# Substitutions in a nanobody directed at a Bacillales ATP-binding protein

The target was an ATP-binding protein from Bacillales, or possibly one domain of it. Its site consisted mainly of β-strands that presented aromatic and aliphatic side chains among charged ones.

Target sequence: MKFTLNVNPDTQAIAFVDQVMDNYANVYNLPYKKELRFVVHELVINAVEAMGKIDACSEKEIQIHVYQSNEEIKVTVTDEAKGIAENDWDKVLQYDLNELDYSDRGRGLFFVKNMVDDIWFEHISETKFLVGISKKIYINEGL

Starting nanobody (VHH) sequence: DVQLVESGGGLVQPGGSLRLSCAASESISKFFVMAWYRQGPGEQRELVAVIILGGITEYADSVKGRFTISRDNAKNMVYLLMSNLRPEDTAVYYCNRGMRLPWGQGTQVTVSS

The two are predicted to dock like this:
């Protein structure tokens, strides 16, 4: 099972993706419905907020890819903003809530990391940034 | 440290086809992104095609419908099948797992009449 959403970088798109992910999780009776909803919501919010900081984003989109096998679910979110600098990838995943001056992109990724099996980042191009997650859906397959 | 070696480039006439290969020194099954980039004379390096774990593919508008990226995890290979080649496709082509240093030597594709 796989599908792709191409959405505008706005708050209506966040709500739309939420509804799609809810419907998908229900139709396929996925074991981690609430976690999946939270994770994708956080990734899309981060992308929408980052896209709001760039000029001329009217022709730009956010791409969400969902892939499901028998063993796992994978989700990628790709935006056209600057992304997270490679030096900061560890920080956004290990961020202590007591860090006082954290104002950069990536808030919520600490919680996402704790709800998924893997999370990764890639600068696909100078203008495209990808955040991806995977979640195992069969305990005896992933432990 | 993964080594990625590009091959399969050459001189071809407009409308021709080539298949580029990217051989990895270790398993690529763990890499979530594999991509082909190209750099033409005096140009910046640009993304051509990307394949995400799960087989989802994306292409630059200039190559959609003409190029196909694929991966064979069992052989540790990534491919770029190029069809209906045009002079503007002339470039050095690079395989990588995102815009990560270092880049390989690449493979030269030259399309000339």
């Amino acid at each position: 099972m796989k599908f792709t959403l191409n959405v505008n970088p706005d708050t209506q798109a966040i709500a739309f993706v939420d509804q799609v992910m809810d419907n998908y999780a229900n139709v396929y009776n996925l074991p981690y419905k609430k976690e999946l909803r939270f994770v994708v919501h956080e990734l899309v919010i981060n992308a929408v907020e980052a896209m709001g900081k760039i000029d001329a984003c009217s022709e730009k989109e956010i791409q969400i890819h969902v892939y499901q096998s028998n063993e796992e679910i994978k989700v990628t979110v790709t935006d056209e903003a600057k992304g997270i600098a490679e030096n900061d990838w560890d920080k956004v995943l290990q961020y202590d809530l007591n860090e006082l001056d954290y104002s950069d992109r990536g808030r919520g990724l600490f919680f996402v990391k704790n709800m998924v099996d893997d999370i990764w980042f890639e600068h696909i191009s100078e203008t495209k940034f990808l955040v991806g997650i995977s979640k195992k859906i069969y305990i005896n397959e992933g432990l | 440290d993964v080594q990625l070696v590009e091959s399969g480039g050459g001189l071809v006439q407009p409308g021709g086809s080539l298949r580029l290969s990217c051989a990895a020194s270790e398993s690529i099954s763990k890499f979530f992104v594999m991509a082909w980039y190209r750099q033409g004379p005096g140009e910046q390096r640009e993304l051509v095609a990307v394949i995400i774990l799960g087989g989802i593919t994306e292409y630059a508008d200039s190559v959609k419908g003409r190029f196909t990226i694929s991966r064979d995890n069992a052989k540790n290979m990534v491919y770029l099948l190029m069809s209906n080649l045009r002079p503007e496709d002339t470039a050095v082509y690079y395989c990588n797992r995102g815009m990560r240093l270092p880049w390989g030597q690449g493979t030269q594709v030259t399309v000339s009449s």

All structures and the effects of all substitutions were inferred from computational predictions, not measured. Residues are numbered sequentially along each chain, without an antibody numbering scheme.

In the starting model, all three complementarity-determining regions (CDRs) of the binder touched the target, as did framework residues Tyr37 and Leu47. Each trial altered the best binder so far, termed the current lead, and was compared with it.

## Trial 1: Phe32Arg, Ile56Glu, Glu58Asp

The binder received arginine in place of Phe32 in CDR1, with glutamate in place of Ile56 and aspartate in place of Glu58 in CDR2. Phe32 had rested on target Trp120, and the other two had contacted target His65. The variant was a far poorer predicted binder and was discarded. It could not be placed reliably on the target, leaving the cause unclear.

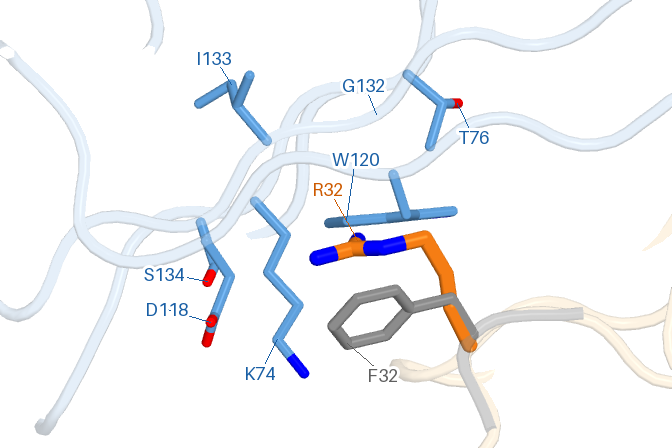
Arginine (orange) in place of Phe32 (gray), overlaid on the earlier pose, with target residues (blue) including Asp118 and Trp120. The close-ups each come from a single predicted structure, whose polar contacts are dashed; some don't hold up in repeat predictions, and the text doesn't count them.

## Trial 2: Phe32Arg, Gly55Phe, Ile56Glu

Arginine in place of Phe32 and glutamate in place of Ile56 were now combined with phenylalanine in place of Gly55, a CDR2 residue that had only grazed target Lys2. This design came out far ahead in the prediction and became the current lead.

Arg32 kept the packing against target Trp120 and added a salt bridge to target Asp118. Phe55 lay against target Lys2 and Tyr67, while Glu56 stayed on target His65. The new charge pair and aromatic surface may both have helped, but the contrast with trial 1 lay at positions 55 and 58.

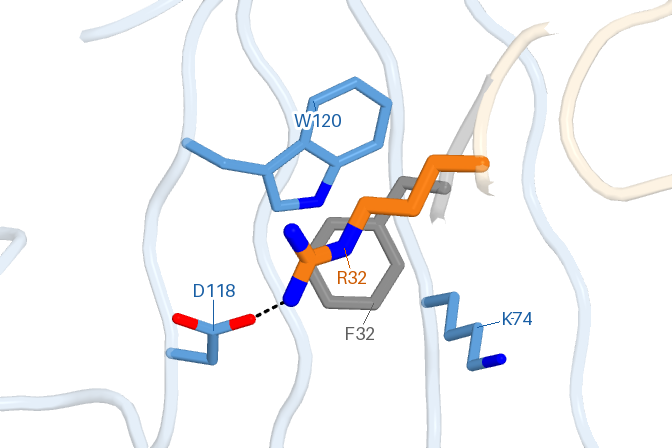
Arginine in place of Phe32, with target Lys74, Asp118 and Trp120.

## Trial 3: Arg32Tyr, Glu56Asp

Tyrosine was put in place of Arg32, the partner of target Asp118 and Trp120, and aspartate in place of Glu56, which had touched target His65. The pair was predicted to be harmless but offered no gain and was not kept. Tyr32 hydrogen-bonded to target Asp118 and still covered Trp120, while Asp56 hydrogen-bonded to target Thr4 and His65. Packing lost at binder Val33 and Ile52 may have offset the new bonds.

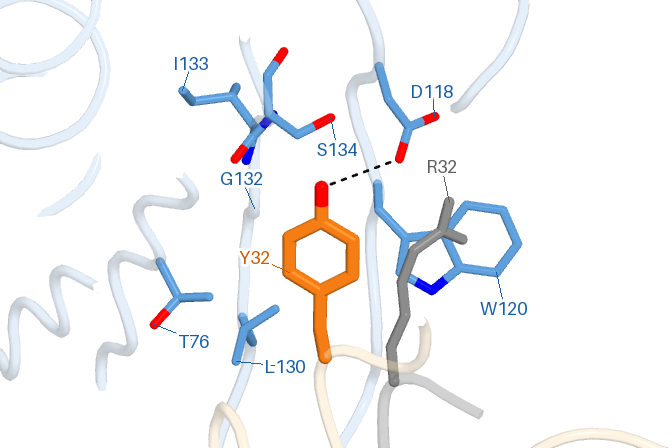
Tyrosine in place of Arg32, with target Asp118, Trp120, Ile133 and Ser134.

## Trial 4: Val50Leu, Glu56Gly, Arg100Ser

This variant had leucine in place of Val50 (CDR2), glycine in place of Glu56 and serine in place of Arg100 (CDR3). The old residues had met target Ile124, His65 and Glu122, respectively. It was expected to be a much weaker binder. No dependable complex emerged, although removal of the Arg100 salt bridge was a plausible contributor.

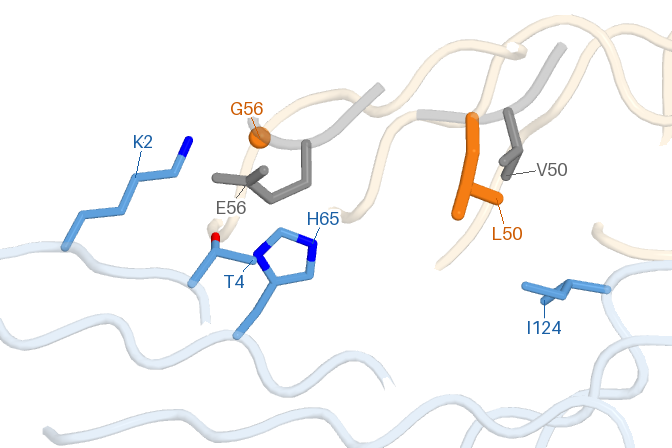
Glycine in place of Glu56 and leucine in place of Val50, with target His65 and Ile124.

## Trial 5: Gly98Leu, Met99Leu, Arg100Tyr

CDR3 received leucine in place of both Gly98 and Met99, and tyrosine in place of Arg100. This stretch had run along target Glu122, His123 and Ser125, with a main-chain hydrogen bond from Met99 to target His123. The substitutions were predicted to destabilize the complex severely. The binder's position was uncertain, but crowding at 98 or loss of charge at 100 may have mattered.

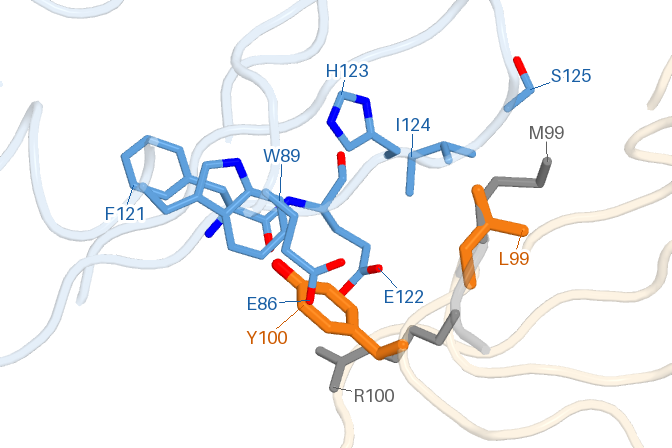
Leucine in place of Met99 and tyrosine in place of Arg100, overlaid on the earlier pose near target Glu122 and His123.

## Trial 6: Arg32Val, Glu58His

Valine was tried in place of Arg32, which had paired with target Asp118, and histidine in place of Glu58, which had hydrogen-bonded to target Gln63. The prediction put this design far behind. Val32 still touched target Trp120, but His58 only brushed target Gln63 and His65. Losing both polar interactions probably accounted for the decline.

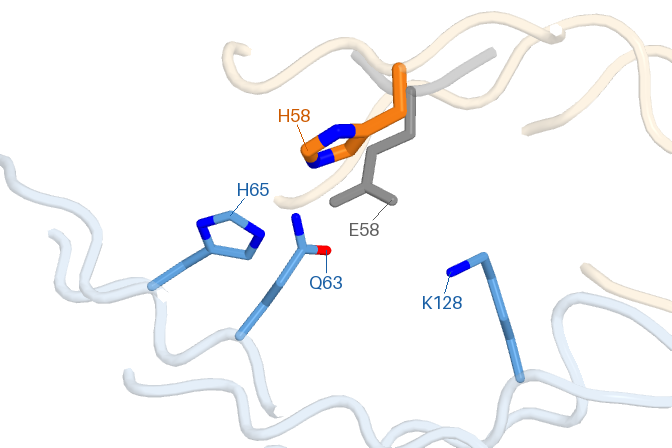
Histidine in place of Glu58, with target Gln63, His65 and Lys128.

## Trial 7: Val33Ile, Glu56Ser, Glu58Phe

The substitutions were isoleucine in place of Val33 (CDR1), serine in place of Glu56 and phenylalanine in place of Glu58. Val33 had sat among target Trp120, Glu122 and Ile124, and the glutamates beside target His65 and Gln63. A much poorer predicted binder resulted. Without a trustworthy structure, added bulk could not be distinguished from lost charge as the cause.

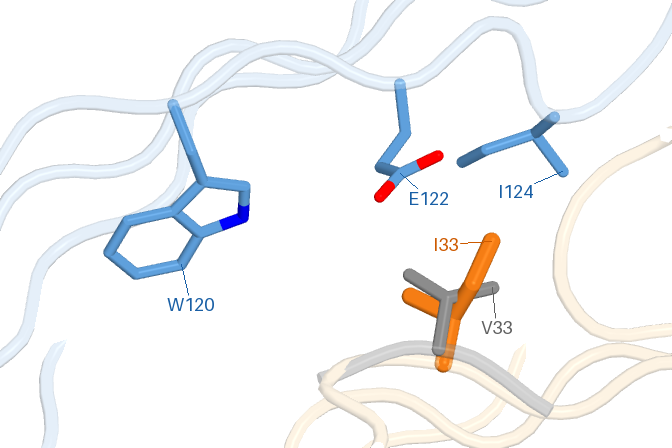
Isoleucine in place of Val33, with target Trp120, Glu122 and Ile124.

## Trial 8: Val33Arg, Glu56His

Arginine in place of Val33 and histidine in place of Glu56 again altered the residues against target Trp120 and His65. Together they were predicted to be very harmful. The binding mode was unresolved, though arginine may have been too long for the space that valine had filled.

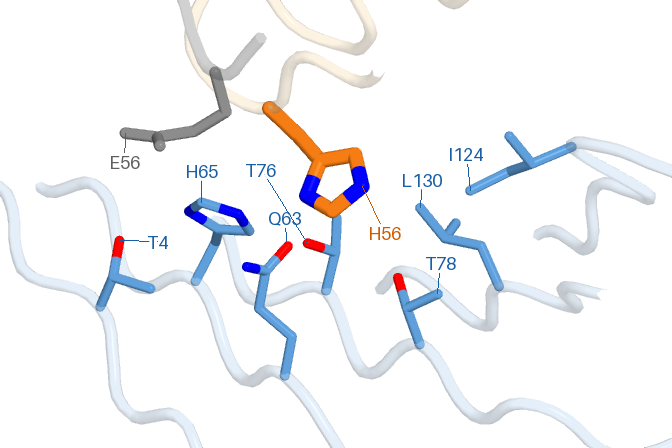
Histidine in place of Glu56, with target Thr4, Gln63 and His65.

## Trial 9: Leu53Met, Phe55Leu, Gly98Asn

This trial used methionine in place of Leu53 (CDR2), leucine in place of Phe55 and asparagine in place of Gly98. Leu53 had touched target Lys74 and Thr76, Phe55 had covered target Lys2 and Tyr67, and Gly98 had made little contact. The variant fell far behind in the prediction and had no well-defined placement. Loss of the aromatic ring at 55 was one possible reason.

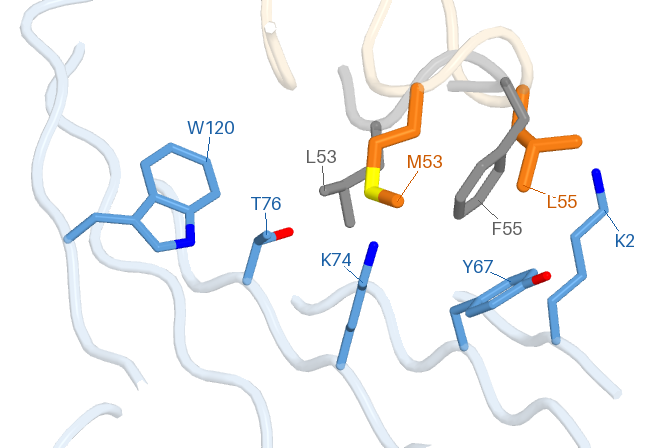
Methionine in place of Leu53 and leucine in place of Phe55, overlaid on the earlier pose near target Tyr67 and Lys74.

## Trial 10: Leu53Met, Glu56Tyr, Glu58Leu

Methionine in place of Leu53 was joined by tyrosine in place of Glu56 and leucine in place of Glu58, at positions facing target Lys74, His65 and Gln63. Much weaker binding was expected. The modelled contacts were unreliable, but as in trial 7, CDR2 had lost two acids that may have suited this polar surface.

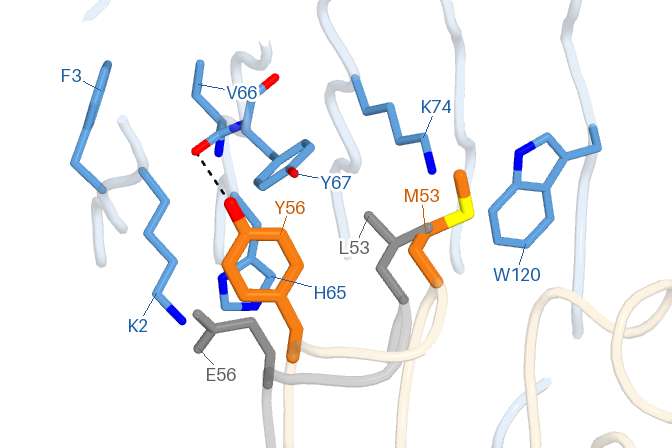
Tyrosine in place of Glu56 and methionine in place of Leu53, with target Lys2, His65 and Lys74.

## Trial 11: Leu53Glu, Gly54Asp, Glu58Asp

CDR2 received glutamate in place of Leu53 and aspartate in place of both Gly54 and Glu58. Leu53 had leaned on target Lys74 and Thr76, Gly54 had lacked a consistent partner, and Glu58 had bonded to target Gln63. The result was a better predicted binder, and all three substitutions were carried forward.

Glu53 formed a salt bridge with target Lys74, Asp58 preserved the hydrogen bond, and Asp54 made no lasting contact. Elsewhere, binder Arg100 gained a salt bridge to target Glu86. Charge complementarity with the lysine probably helped, although no substitution was tested alone.

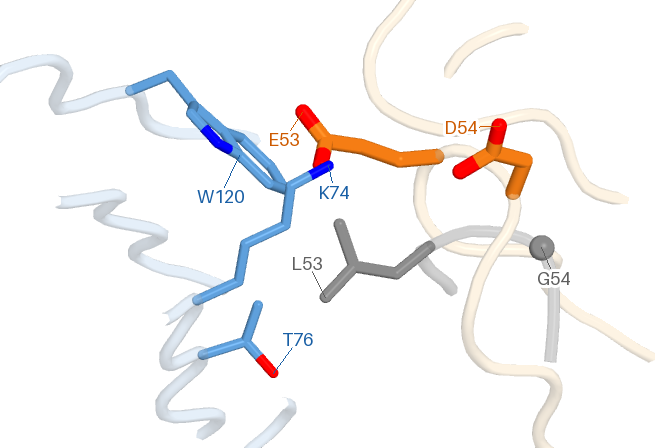
Glutamate in place of Leu53 and aspartate in place of Gly54, with target Lys74, Thr76 and Trp120.

## Trial 12: Glu56Ser, Asp58Asn

Serine was introduced in place of Glu56, by now salt-bridged to target Lys2, and asparagine in place of Asp58, the partner of target Gln63. These changes were predicted to destabilize the complex greatly. No credible arrangement was obtained, but the result again suggested a role for negative charge here.

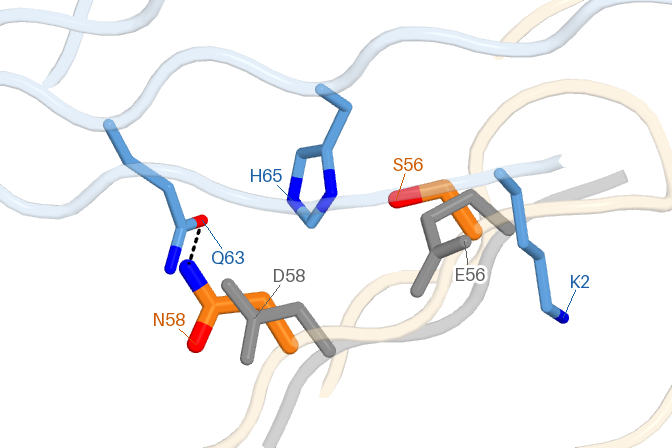
Serine in place of Glu56 and asparagine in place of Asp58, with target Lys2, Gln63 and His65.

## Trial 13: Ile52Ser, Gly98Gln, Arg100Tyr

The variant carried serine in place of Ile52 (CDR2), glutamine in place of Gly98 and tyrosine in place of Arg100. Ile52 had packed against target Trp120 and Leu130, Gly98 had skimmed target Glu122, and Arg100 had bridged target Glu86 and Glu122. It came out far behind in the prediction. Its orientation was uncertain, and either lost hydrophobic packing or lost salt bridges could have contributed.

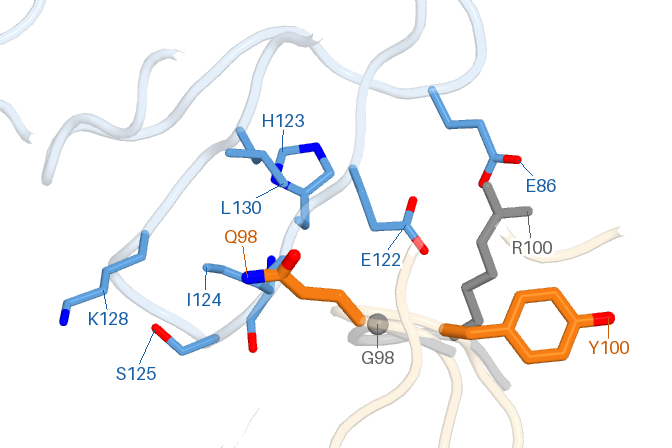
Tyrosine in place of Arg100 and glutamine in place of Gly98, overlaid on the earlier pose near target Glu86 and Glu122.

## Trial 14: Thr57Asp, Gly98Ala

Aspartate went in place of Thr57, a CDR2 residue without a regular target contact, and alanine in place of Gly98, which had lightly touched target Glu122 and His123. This design was expected to be a stronger binder and became the current lead.

Ala98 packed against target Glu122, whereas Asp57 found no stable partner. Binder Asp54 now reached target Lys2 and Tyr67, although it also approached the like-charged target Glu72. The added methyl group may have filled a small gap, or the extra acid may have adjusted CDR2.

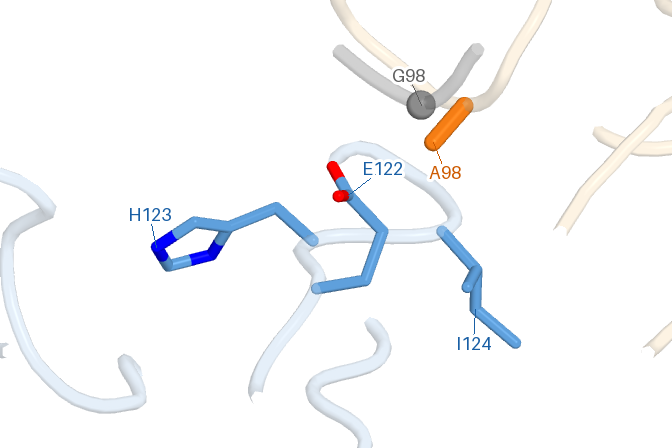
Alanine in place of Gly98, with target Glu122, His123 and Ile124.

## Trial 15: Arg32Gly, Glu53Pro

Glycine was put in place of Arg32 and proline in place of Glu53. Both old residues had touched target Trp120 while pairing with target Asp118 and Lys74, respectively. The combination was predicted to be highly harmful. No reliable structure was available, but neither replacement could form a salt bridge, and both might have altered loop shape.

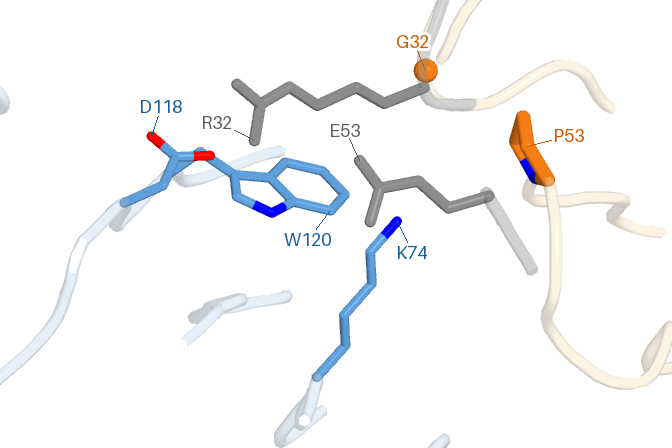
Glycine in place of Arg32 and proline in place of Glu53, overlaid on the earlier pose near target Lys74, Asp118 and Trp120.

## Trial 16: Arg32Tyr, Phe55Gly

Tyrosine in place of Arg32, still paired with target Asp118, was combined with glycine in place of Phe55, whose ring now spanned target His65 to Tyr67 and Lys74 to Thr76. The variant was a far poorer predicted binder, with no settled position. Because Tyr32 had been tolerated in trial 3, albeit in an earlier lead, loss of the Phe55 ring was the likelier cause.

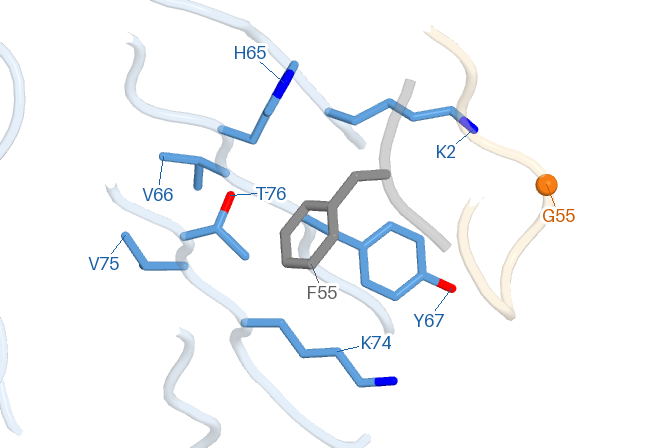
Glycine in place of Phe55, overlaid on the earlier pose near target His65, Tyr67 and Lys74.

## Trial 17: Glu53Trp, Phe55Asp

Tryptophan was tried in place of Glu53, the partner of target Lys74, and aspartate in place of Phe55, which had lain across two target strands. The prediction left this design far behind. Trp53 rested on target Lys74, Thr76 and Trp120 without a salt bridge, and Asp55 touched only target Tyr67. Exchanging the acidic and aromatic positions apparently misplaced both kinds of chemistry.

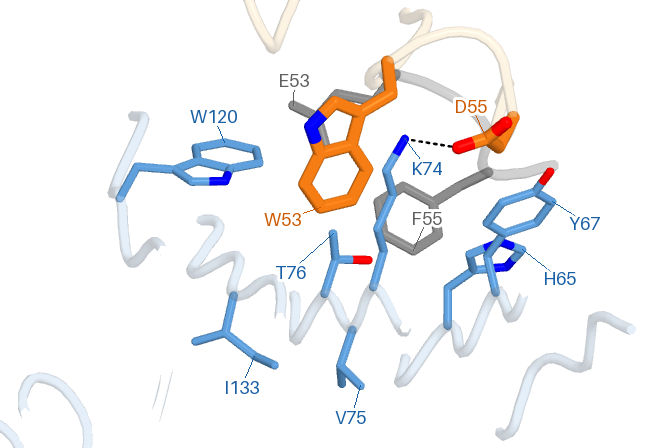
Aspartate in place of Phe55 and tryptophan in place of Glu53, with target Tyr67, Lys74 and Trp120.

## Trial 18: Ile52Leu, Phe55Glu, Asp58Leu

The binder received leucine in place of both Ile52 and Asp58, and glutamate in place of Phe55. Ile52 had contacted target Trp120 and Leu130, Asp58 had bonded to target Gln63, and Phe55 had covered the patch around target Tyr67. A much weaker binder was expected. Its contacts could not be assigned, but the outcome matched every other trial that removed Phe55.

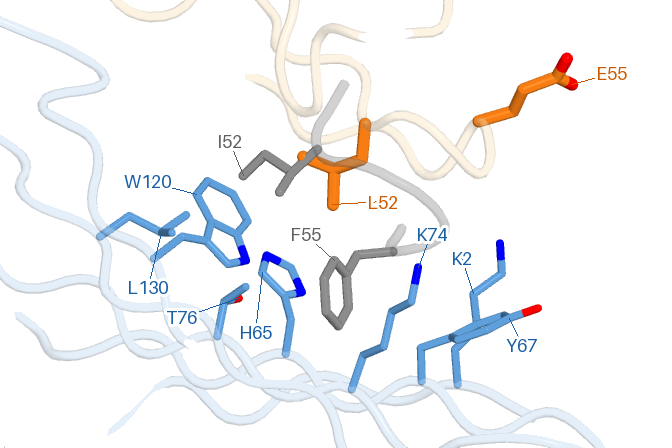
Glutamate in place of Phe55 and leucine in place of Ile52, overlaid on the earlier pose near target Tyr67, Trp120 and Leu130.

## Final design and the target's preferences

The design from trial 14 was the best overall and a far better predicted binder than the start, with a confidently modelled interface. It differed from the start by carrying Arg32, Glu53, Asp54, Phe55, Glu56, Asp57, Asp58 and Ala98.

Final sequence: DVQLVESGGGLVQPGGSLRLSCAASESISKFRVMAWYRQGPGEQRELVAVIIEDFEDDYADSVKGRFTISRDNAKNMVYLLMSNLRPEDTAVYYCNRAMRLPWGQGTQVTVSS

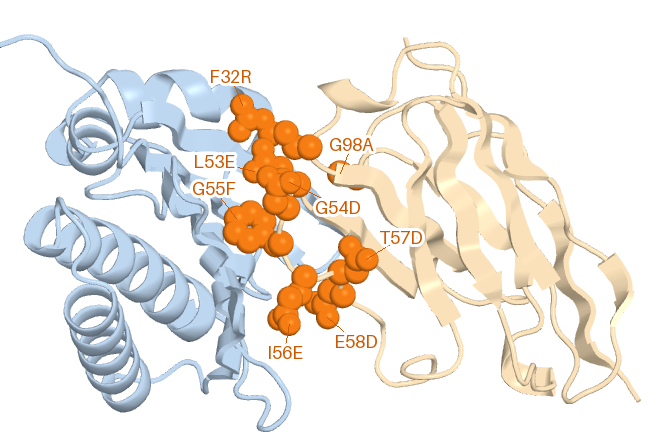
The final complex, with the target in pale blue, the binder in pale orange and side chains that differ from the start as orange spheres.

The predictions favored an aromatic ring at binder position 55, lying across target His65, Tyr67 and Lys74, within an acidic CDR2. Glu53 and Asp54 paired with target Lys74, Glu56 met target Lys2 and Thr4, and either acid at 58 could hydrogen-bond to target Gln63. At position 32 they favored a side chain able both to cover target Trp120 and to bond to Asp118, as arginine did and, in one variant, tyrosine.

Binder Val33 and Ile52 supplied compact hydrophobic packing around target Trp120. In CDR3, the favored arrangement was a small residue at 98, a main-chain hydrogen bond from Met99 to target His123, and arginine at 100 for target Glu86 and Glu122.

The predictions disfavored variants that removed Phe55 or Arg100, neutralized the acids at 56 or 58, enlarged Val33, or went beyond alanine in size at 98. Because every trial combined substitutions, these preferences were better supported as a pattern than at any single position.